Target, bacterial large ribosomal subunit protein bL28: MSRKCAVTGKGVQTGNNVSHANNKSRRRWLPNLQETSLLSDTLGRMVRLRLSTNGIRTIEHKGGLDAALLDIPDARLNQDARRVKKQIQKAIEAKKATA

Starting binder, a 121-residue nanobody: QVQLQESGGGLVQAGGSLRLSCAASGRTSSINLMGWFRQAPGKEREFVAAIQLRTDRTNYADSVKGRFTISRDNAKNTVYLQMNSLKPEDTAVYYCAADVPSYRPGDGIYWGQGTQVTVSS

Here is the predicted structure of the unmutated complex.
């Protein structure tokens, strides 16, 4: 089900990753995905997402979960990450409505 | 497996300070993030502060920014929460949490038993 990194979209994608050791290129190339907790200041809680190492580093480079999800296009996000992004956007809009 | 032990809670007057500690033991080299959450009576558990151990990046809830500081001991997997200018609204059980990335869904989050902080007016 969650076979894609939440923020890079890597996982079950088209095409083979052909390598010098052709034997292994017959299998799908999947990044190692780990369930990782990340903090959302906007939501005030931990959020669990399945991420590759590259996905985790992407979030770090973008300044945390909230900033990363707001910056990454929805097309690159998996369903779980899109849901979290929407929650973050809704919370930001709610804060604006009270200003 | 990771075990967490909080300490430093207690009763303090408003405007006072407390320092909470959370010592991690077990397979601590895999910990990605450590932090503090709190739960007041009749309320849901809420985020207080966290530090990402790889980068030392910190995050704080808006309600505690400028008053609380999270830090860690480089030689030990121990995190601290320095709580200054305490308010009665800070009264809660404070829980230490640690995240270890895991291939198994629902695994990899560890919680301490909690330590009571009571701020009297």
């Amino acid at each position: 089900m969650s076979r894609k990194c939440a923020v890079t979209g890597k996982g079950v994608q088209t095409g083979n990753n052909v390598s010098h050791a052709n034997n292994k290129s017959r299998r799908r190339w999947l990044p190692n995905l780990q369930e990782t907790s990340l903090l959302s200041d906007t939501l005030g809680r931990m959020v669990r997402l399945r991420l590759s190492t590259n996905g985790i580093r992407t979030i770090e480079h973008k300044g945390g979960l909230d900033a990363a999800l707001l910056d990454i296009p929805d097309a690159r996000l998996n369903q779980d990450a899109r849901r979290v992004k929407k929650q973050i956007q809704k919370a930001i809009e709610a804060k604006k409505a009270t200003a | 497996q990771v075990q967490l032990q909080e300490s430093g809670g207690g009763l303090v007057q408003a405007g006072g300070s407390l320092r909470l500690s959370c010592a991690a033991s077990g397979r601590t080299s895999s910990i990605n993030l450590m932090g503090w959450f709190r739960q007041a009576p009749g309320k849901e558990r809420e985020f207080v502060a966290a530090i990402q151990l790889r980068t030392d990046r910190t995050n704080y809830a808006d309600s505690v920014k400028g008053r609380f500081t999270i830090s860690r001991d480089n030689a030990k997997n121990t995190v601290y929460l320095q709580m200054n200018s305490l308010k009665p609204e800070d009264t809660a059980v404070y829980y230490c949490a640690a995240d270890v990335p895991s291939y198994r869904p629902g695994d990899g989050i560890y919680w301490g038993q909690g330590t009571q902080v009571t701020v009297s007016s």

The site centres on target strands spanning Gln34 to Ser40 and Gly44 to Arg50, with helical Glu60 and loop residues such as Asp41 and Gly63 nearby. Numbering is sequential along each chain, not by an antibody scheme, and residues are the binder's unless assigned to the target. All structures and binding changes are computed, and none is confirmed by measurement. Each variant is compared with the parent, the best design so far.

## Tyr103 in CDR3

Q: Is complex formation favoured or disfavoured by Tyr103→Pro?

A: Neither, in the prediction. Tyrosine packs against target Leu33 and Gln34, whereas proline only grazes them, so this aromatic contact seems dispensable. The parent stays.

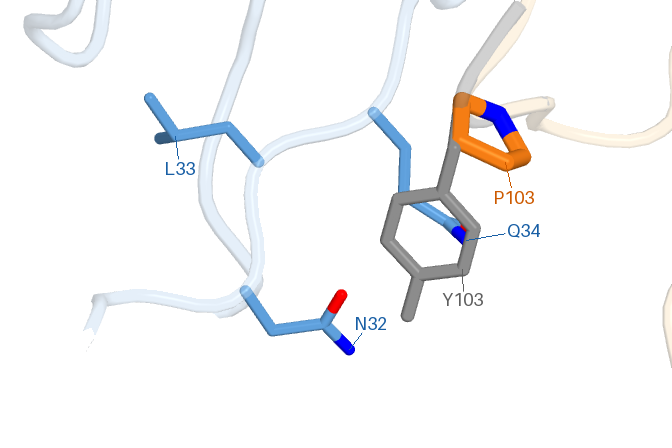
Tyr103→Pro beside target Asn32, Leu33 and Gln34, with the old side chain gray, the new one orange and target residues blue. These views use one predicted model apiece and draw its polar contacts as dashes; only those that persist from model to model count as bonds in the text.

## Pro105 in CDR3

Q: Does Pro105→Asp weaken or strengthen the association?

A: It is predicted to do neither, and is not kept. Proline skims target Glu35 and Arg50. Aspartate forms a salt bridge with Arg50 but sits near the negative Glu35. Attraction and repulsion may cancel, despite added contacts elsewhere.

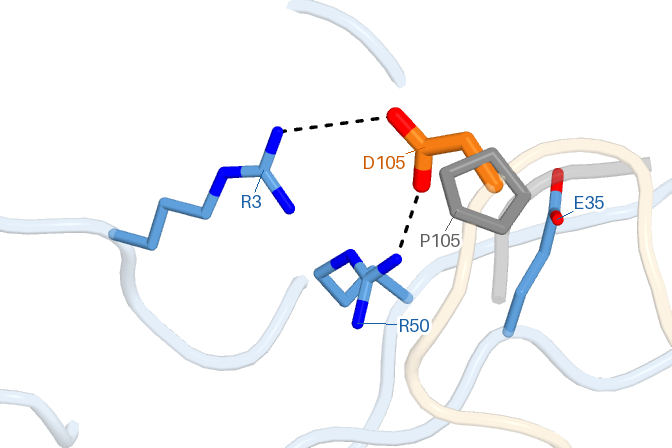
Pro105→Asp with target Arg3, Glu35 and Arg50.

## Ser102 in CDR3

Q: Is binding preserved in the Ser102→Gly variant?

A: No, predicted binding is reduced, and Ser102 stays. Serine makes a backbone-to-backbone hydrogen bond with target Glu35, while the variant cannot be placed reliably. Glycine could make the same bond, so its flexibility may be the problem.

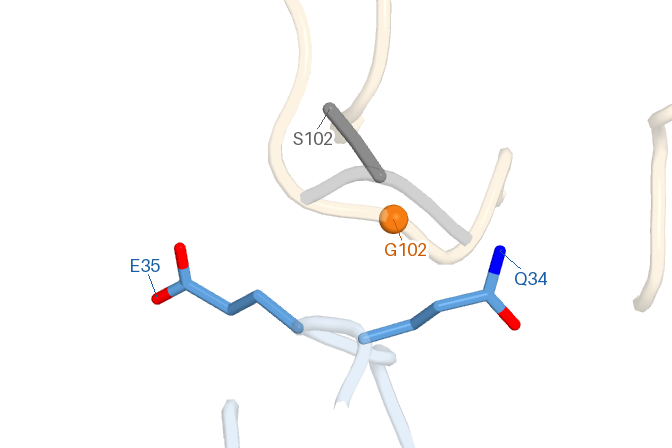
Ser102→Gly, laid onto the parent's pose, with target Gln34 and Glu35.

## Val100 in CDR3

Q: Does Val100→Ile affect how the binder binds?

A: It doesn't appear to in the model. Both side chains only brush target Glu35, so the extra carbon probably has little to pack against. Valine remains.

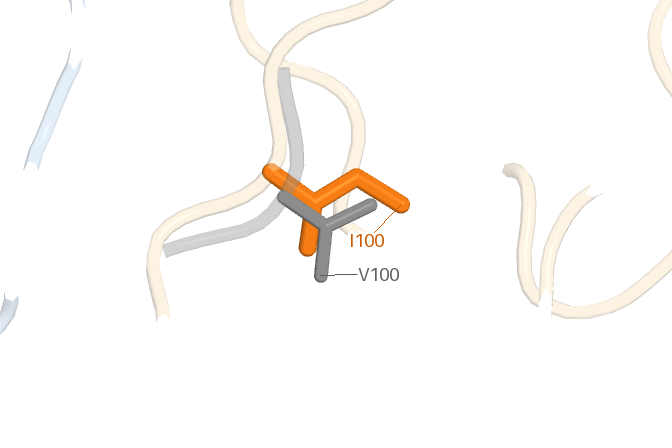
Val100→Ile, with no target residue close enough to draw.

## Asn59 in CDR2

Q: Which binds more tightly, the Asn59→Ser variant or the parent?

A: The variant, by prediction, and it becomes the parent. Asparagine packs against and hydrogen-bonds to target Asp41. Serine instead touches target Leu39 and bonds to the backbone of target Ser40. The shorter side chain may let CDR2 settle against the strand, although Lys65 now approaches the like-charged target Lys95.

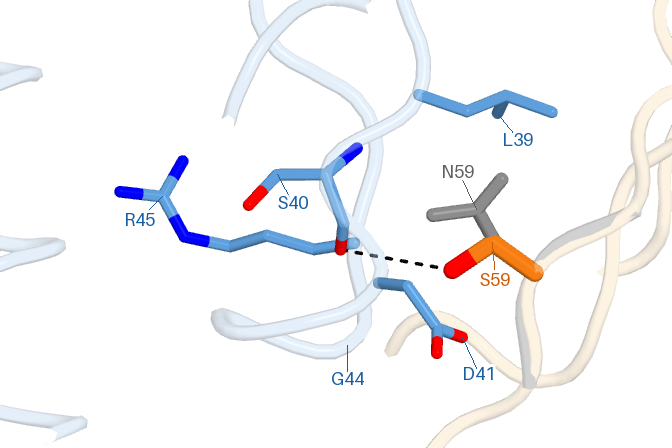
Asn59→Ser, with the old binder laid onto the new pose, near target Leu39, Ser40 and Asp41.

## Gln52 in CDR2

Q: Does Gln52→Glu favour or disfavour complex formation?

A: It is predicted to favour it, and is carried forward. In the parent, glutamine hardly reaches target Leu39. Glutamate packs against that residue and hydrogen-bonds to its backbone. A carboxylate is a strong acceptor for a backbone NH, which may explain the gain.

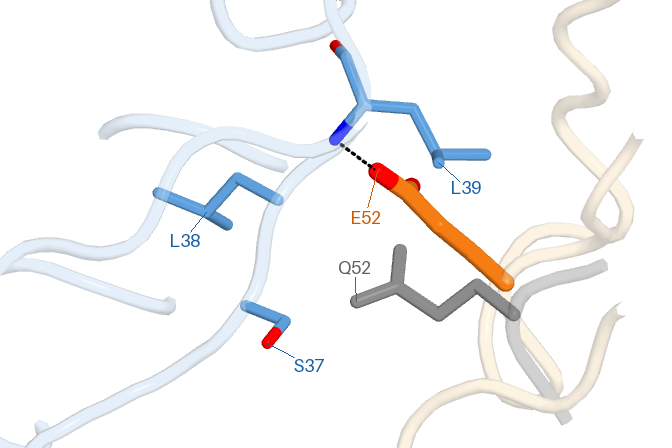
Gln52→Glu with target Ser37, Leu38 and Leu39.

## Arg57 in CDR2

Q: Does Arg57→Met strengthen the association or weaken it?

A: It greatly weakens the predicted association, so Arg57 stays. Arginine lies against target Gly63 and Gly64 and hydrogen-bonds to the Gly63 backbone. With methionine, no dependable pose emerges. Its side chain cannot donate that bond, which probably helps anchor CDR2.

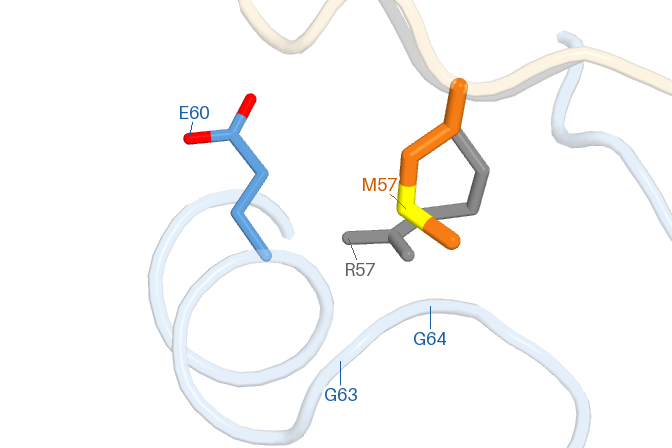
Arg57→Met, laid onto the parent's pose, with target Glu60, Gly63 and Gly64.

## Pro101 in CDR3

Q: Does the Pro101→Gly variant preserve binding?

A: No, modelled binding drops, and proline is retained. Its ring rests on target Gln34 and Thr36, which glycine scarcely contacts. Asn32 also loses its hydrogen bond to the backbone of target Ser37. Proline likely supplies both packing and stiffness to the loop.

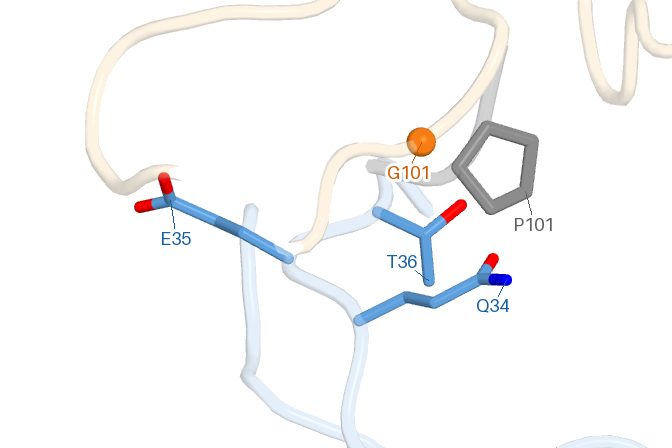
Pro101→Gly with target Gln34, Glu35 and Thr36.

## Thr55 in CDR2

Q: Does Thr55→Ile make a difference to binding?

A: It seems to: predicted binding weakens, and the parent stays. Both residues pack against target Glu60, but the variant loses the bond from Asn32 to the target Ser37 backbone. A larger, nonpolar side chain may sit poorly beside a carboxylate.

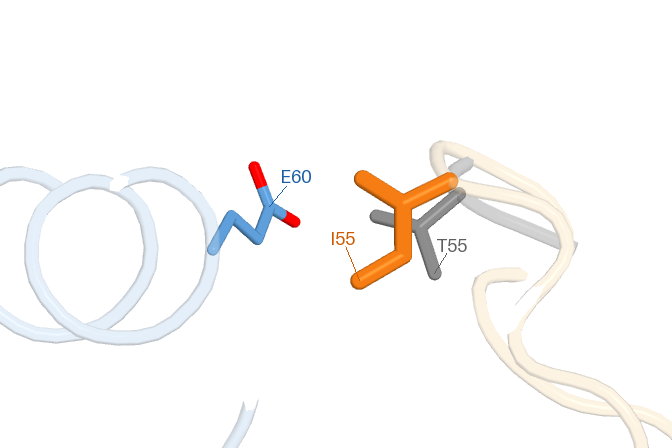
Thr55→Ile beside target Glu60.

## Thr58 in CDR2

Q: Of the Thr58→Ile variant and the parent, which binds more tightly?

A: The variant is expected to, and becomes the parent. Threonine and isoleucine both make only glancing contact with target Leu39 and Asp41, so the contacts do not explain the gain.

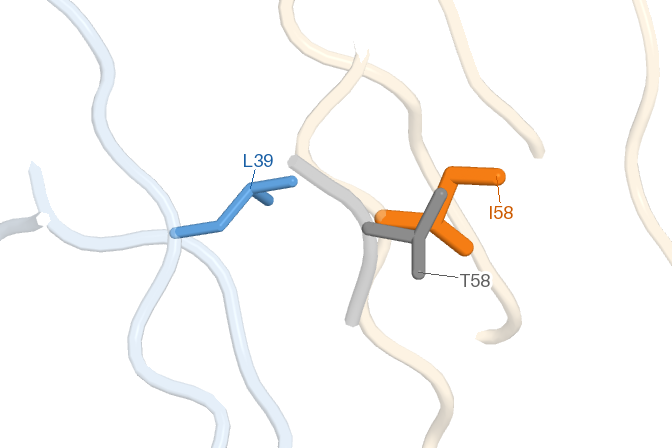
Thr58→Ile near target Leu39.

## Ile109 in CDR3

Q: Is complex formation favoured or disfavoured by Ile109→Met?

A: Neither; computed formation is unaffected, and isoleucine stays. It packs against target Arg48, and methionine reaches target Met46 as well. Ser59, however, loses its bond to the target Ser40 backbone, perhaps offsetting the extra packing.

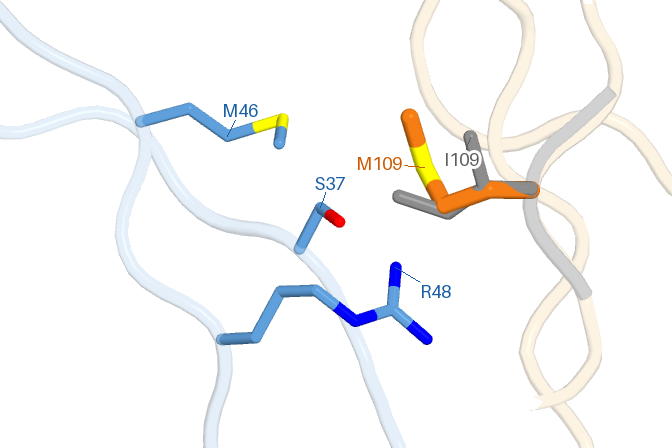
Ile109→Met with target Ser37, Met46 and Arg48.

## Asp107 in CDR3

Q: Does Asp107→Glu weaken or strengthen the association?

A: Neither, according to the model, and it is not adopted. Both residues hydrogen-bond to target Arg48 through their own backbone, so side-chain length probably matters little.

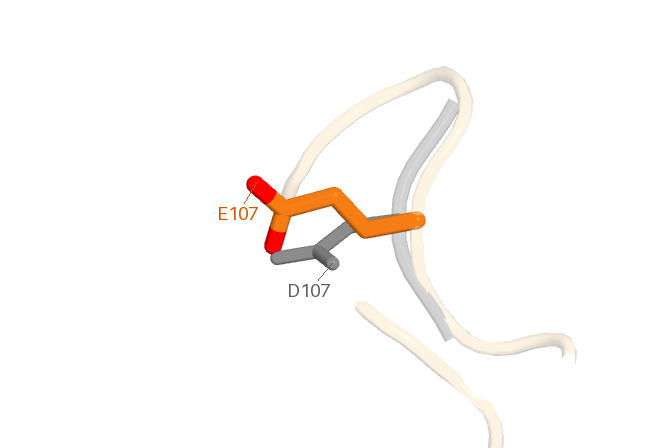
Asp107→Glu, with no target residue near enough to draw.

## Leu33 in CDR1

Q: Is binding preserved with Leu33→Val?

A: No, it is predicted to fall, so leucine remains. Leucine spans target Ser37, Leu39 and Met46, while valine keeps only Ser37. The shorter side chain apparently cannot reach the hydrophobic patch formed by the other two.

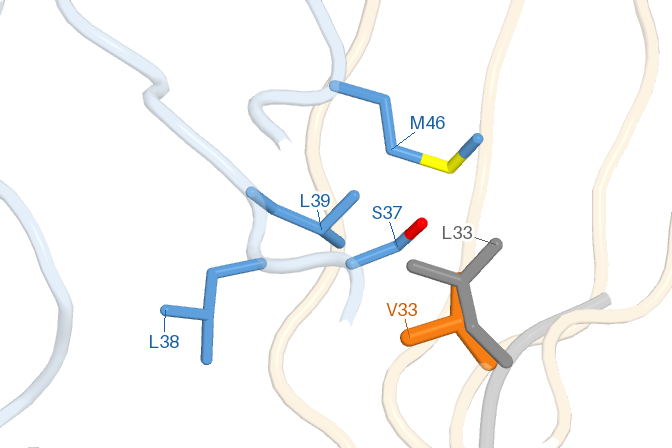
Leu33→Val with target Ser37, Leu38, Leu39 and Met46.

## Ser102 in CDR3

Q: Does Ser102→Tyr affect binding?

A: It seems to: modelled binding weakens, and serine stays. Tyrosine keeps the backbone bond with target Glu35 and adds packing there. Yet Tyr103 leaves target Leu33, and the backbones of Gly106 and Asp107 lose their bonds to target Glu35 and Arg48. Bulk may disturb a loop shape that glycine leaves too loose.

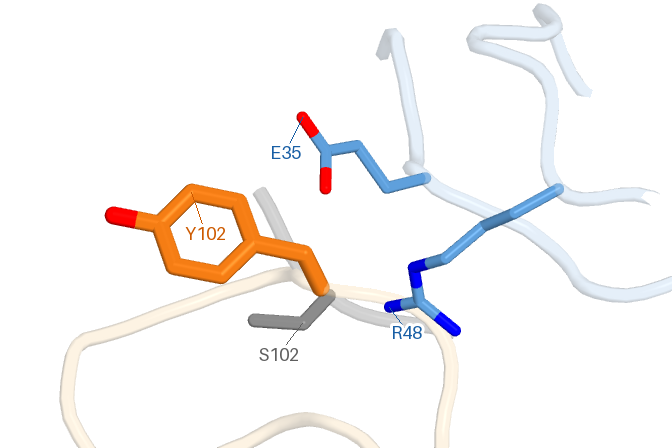
Ser102→Tyr with target Glu35 and Arg48.

## Asp99 in CDR3

Q: Which binds more tightly, the Asp99→Thr variant or the parent?

A: The variant, in the prediction, and it is carried forward. Aspartate hydrogen-bonds to the side chain and backbone of target Ser37 and forms a salt bridge with target Arg48. Threonine keeps only the packing on Ser37. Elsewhere, Leu33 gains contact with target Leu38, while Ser59 loses its bond to target Ser40. The contacts alone do not explain the gain, but aspartate's bonds may not repay the cost of stripping water from its charge.

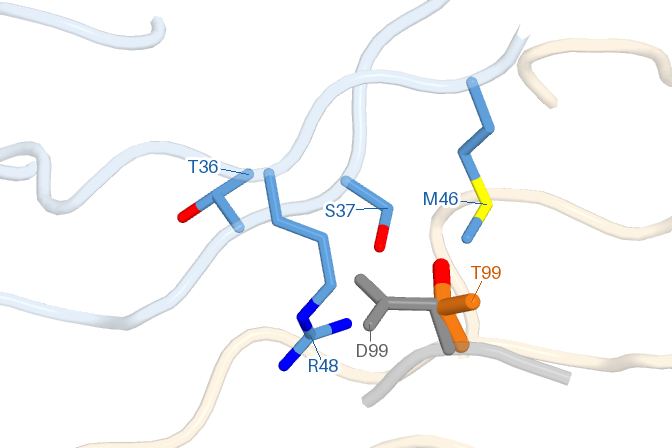
Asp99→Thr with target Thr36, Ser37, Met46 and Arg48.

## Glu52 in CDR2

Q: Is complex formation favoured or disfavoured by Glu52→Gln?

A: Strongly disfavoured, by prediction, so glutamate stays. Glutamine gives up the packing and backbone bond at target Leu39 and bonds to target Glu60 instead. The binder shifts: Arg57 and Ser59 engage target Asp41, but Asn32 and Leu33 lose their hold on target Ser37. This agrees with the earlier substitution here and suggests that glutamate fixes the binder's position on the strand.

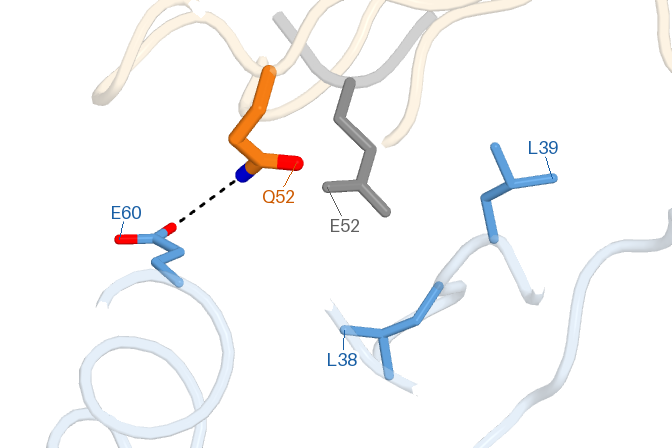
Glu52→Gln with target Leu38, Leu39 and Glu60.

## Pro101 in CDR3

Q: Does Pro101→Ala weaken or strengthen the association?

A: It sharply weakens the computed association, and the parent stays. Proline packs against target Gln34, and alanine touches both Gln34 and Thr36. However, the pose moves, and the binder's Leu33 loses target Ser37, Leu38 and Leu39. Since glycine also fares worse, proline's backbone constraint probably matters more than local contact.

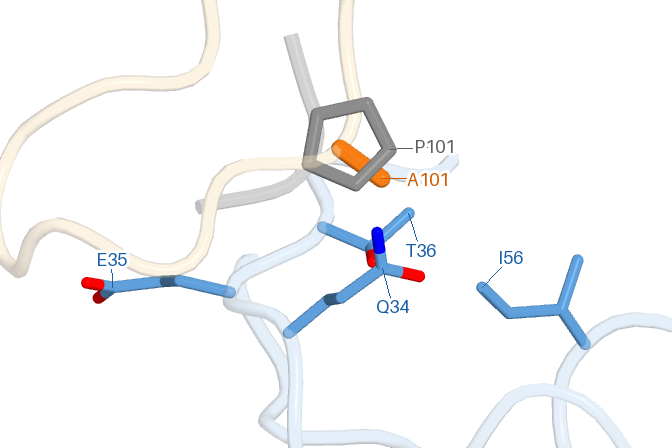
Pro101→Ala with target Gln34, Glu35, Thr36 and Ile56.

## What the predictions favour

The best design carries Gln52→Glu/Thr58→Ile/Asn59→Ser/Asp99→Thr. It is predicted to bind far better than the start, with a confidently modelled interface.

Its sequence: QVQLQESGGGLVQAGGSLRLSCAASGRTSSINLMGWFRQAPGKEREFVAAIELRTDRISYADSVKGRFTISRDNAKNTVYLQMNSLKPEDTAVYYCAATVPSYRPGDGIYWGQGTQVTVSS

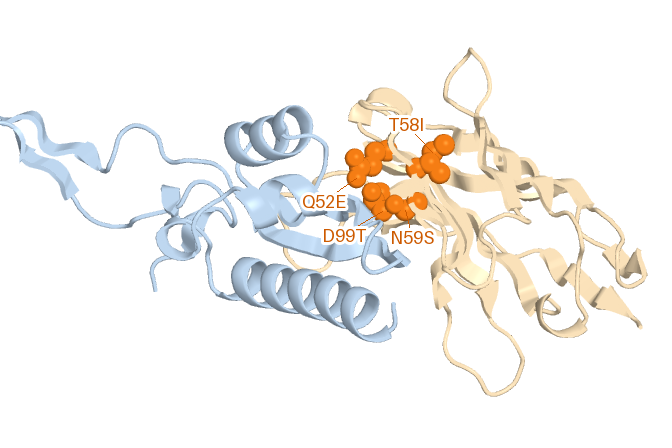
The whole final complex, with the target pale blue, the binder pale orange and side chains that differ from the start as orange spheres.

The predictions favour hydrophobic cover for target Leu39 and Met46, supplied by Leu33 with Phe37, Phe47 and Ala50. They also favour side chains that bond to the target's backbone: an acidic Glu52 at Leu39 and a hydrogen-donating Arg57 at Gly63. In CDR2, small polar residues suit positions 55 and 59, and isoleucine suits 58 for reasons that remain unclear. Arg54 and Lys65 form salt bridges with target Glu60 and Asp41, though neither is varied.

In CDR3, the models prefer an uncharged Thr99 against target Ser37, a rigid Pro101 against target Gln34, and a small Ser102 pairing its backbone with target Glu35. Positions 100, 103, 105, 107 and 109 tolerate the substitutions tried. The changes to avoid are shortening Leu33, replacing Glu52 with its amide, removing the polar tip of Arg57, making position 55 larger and nonpolar, loosening positions 101 or 102, and adding bulk at 102.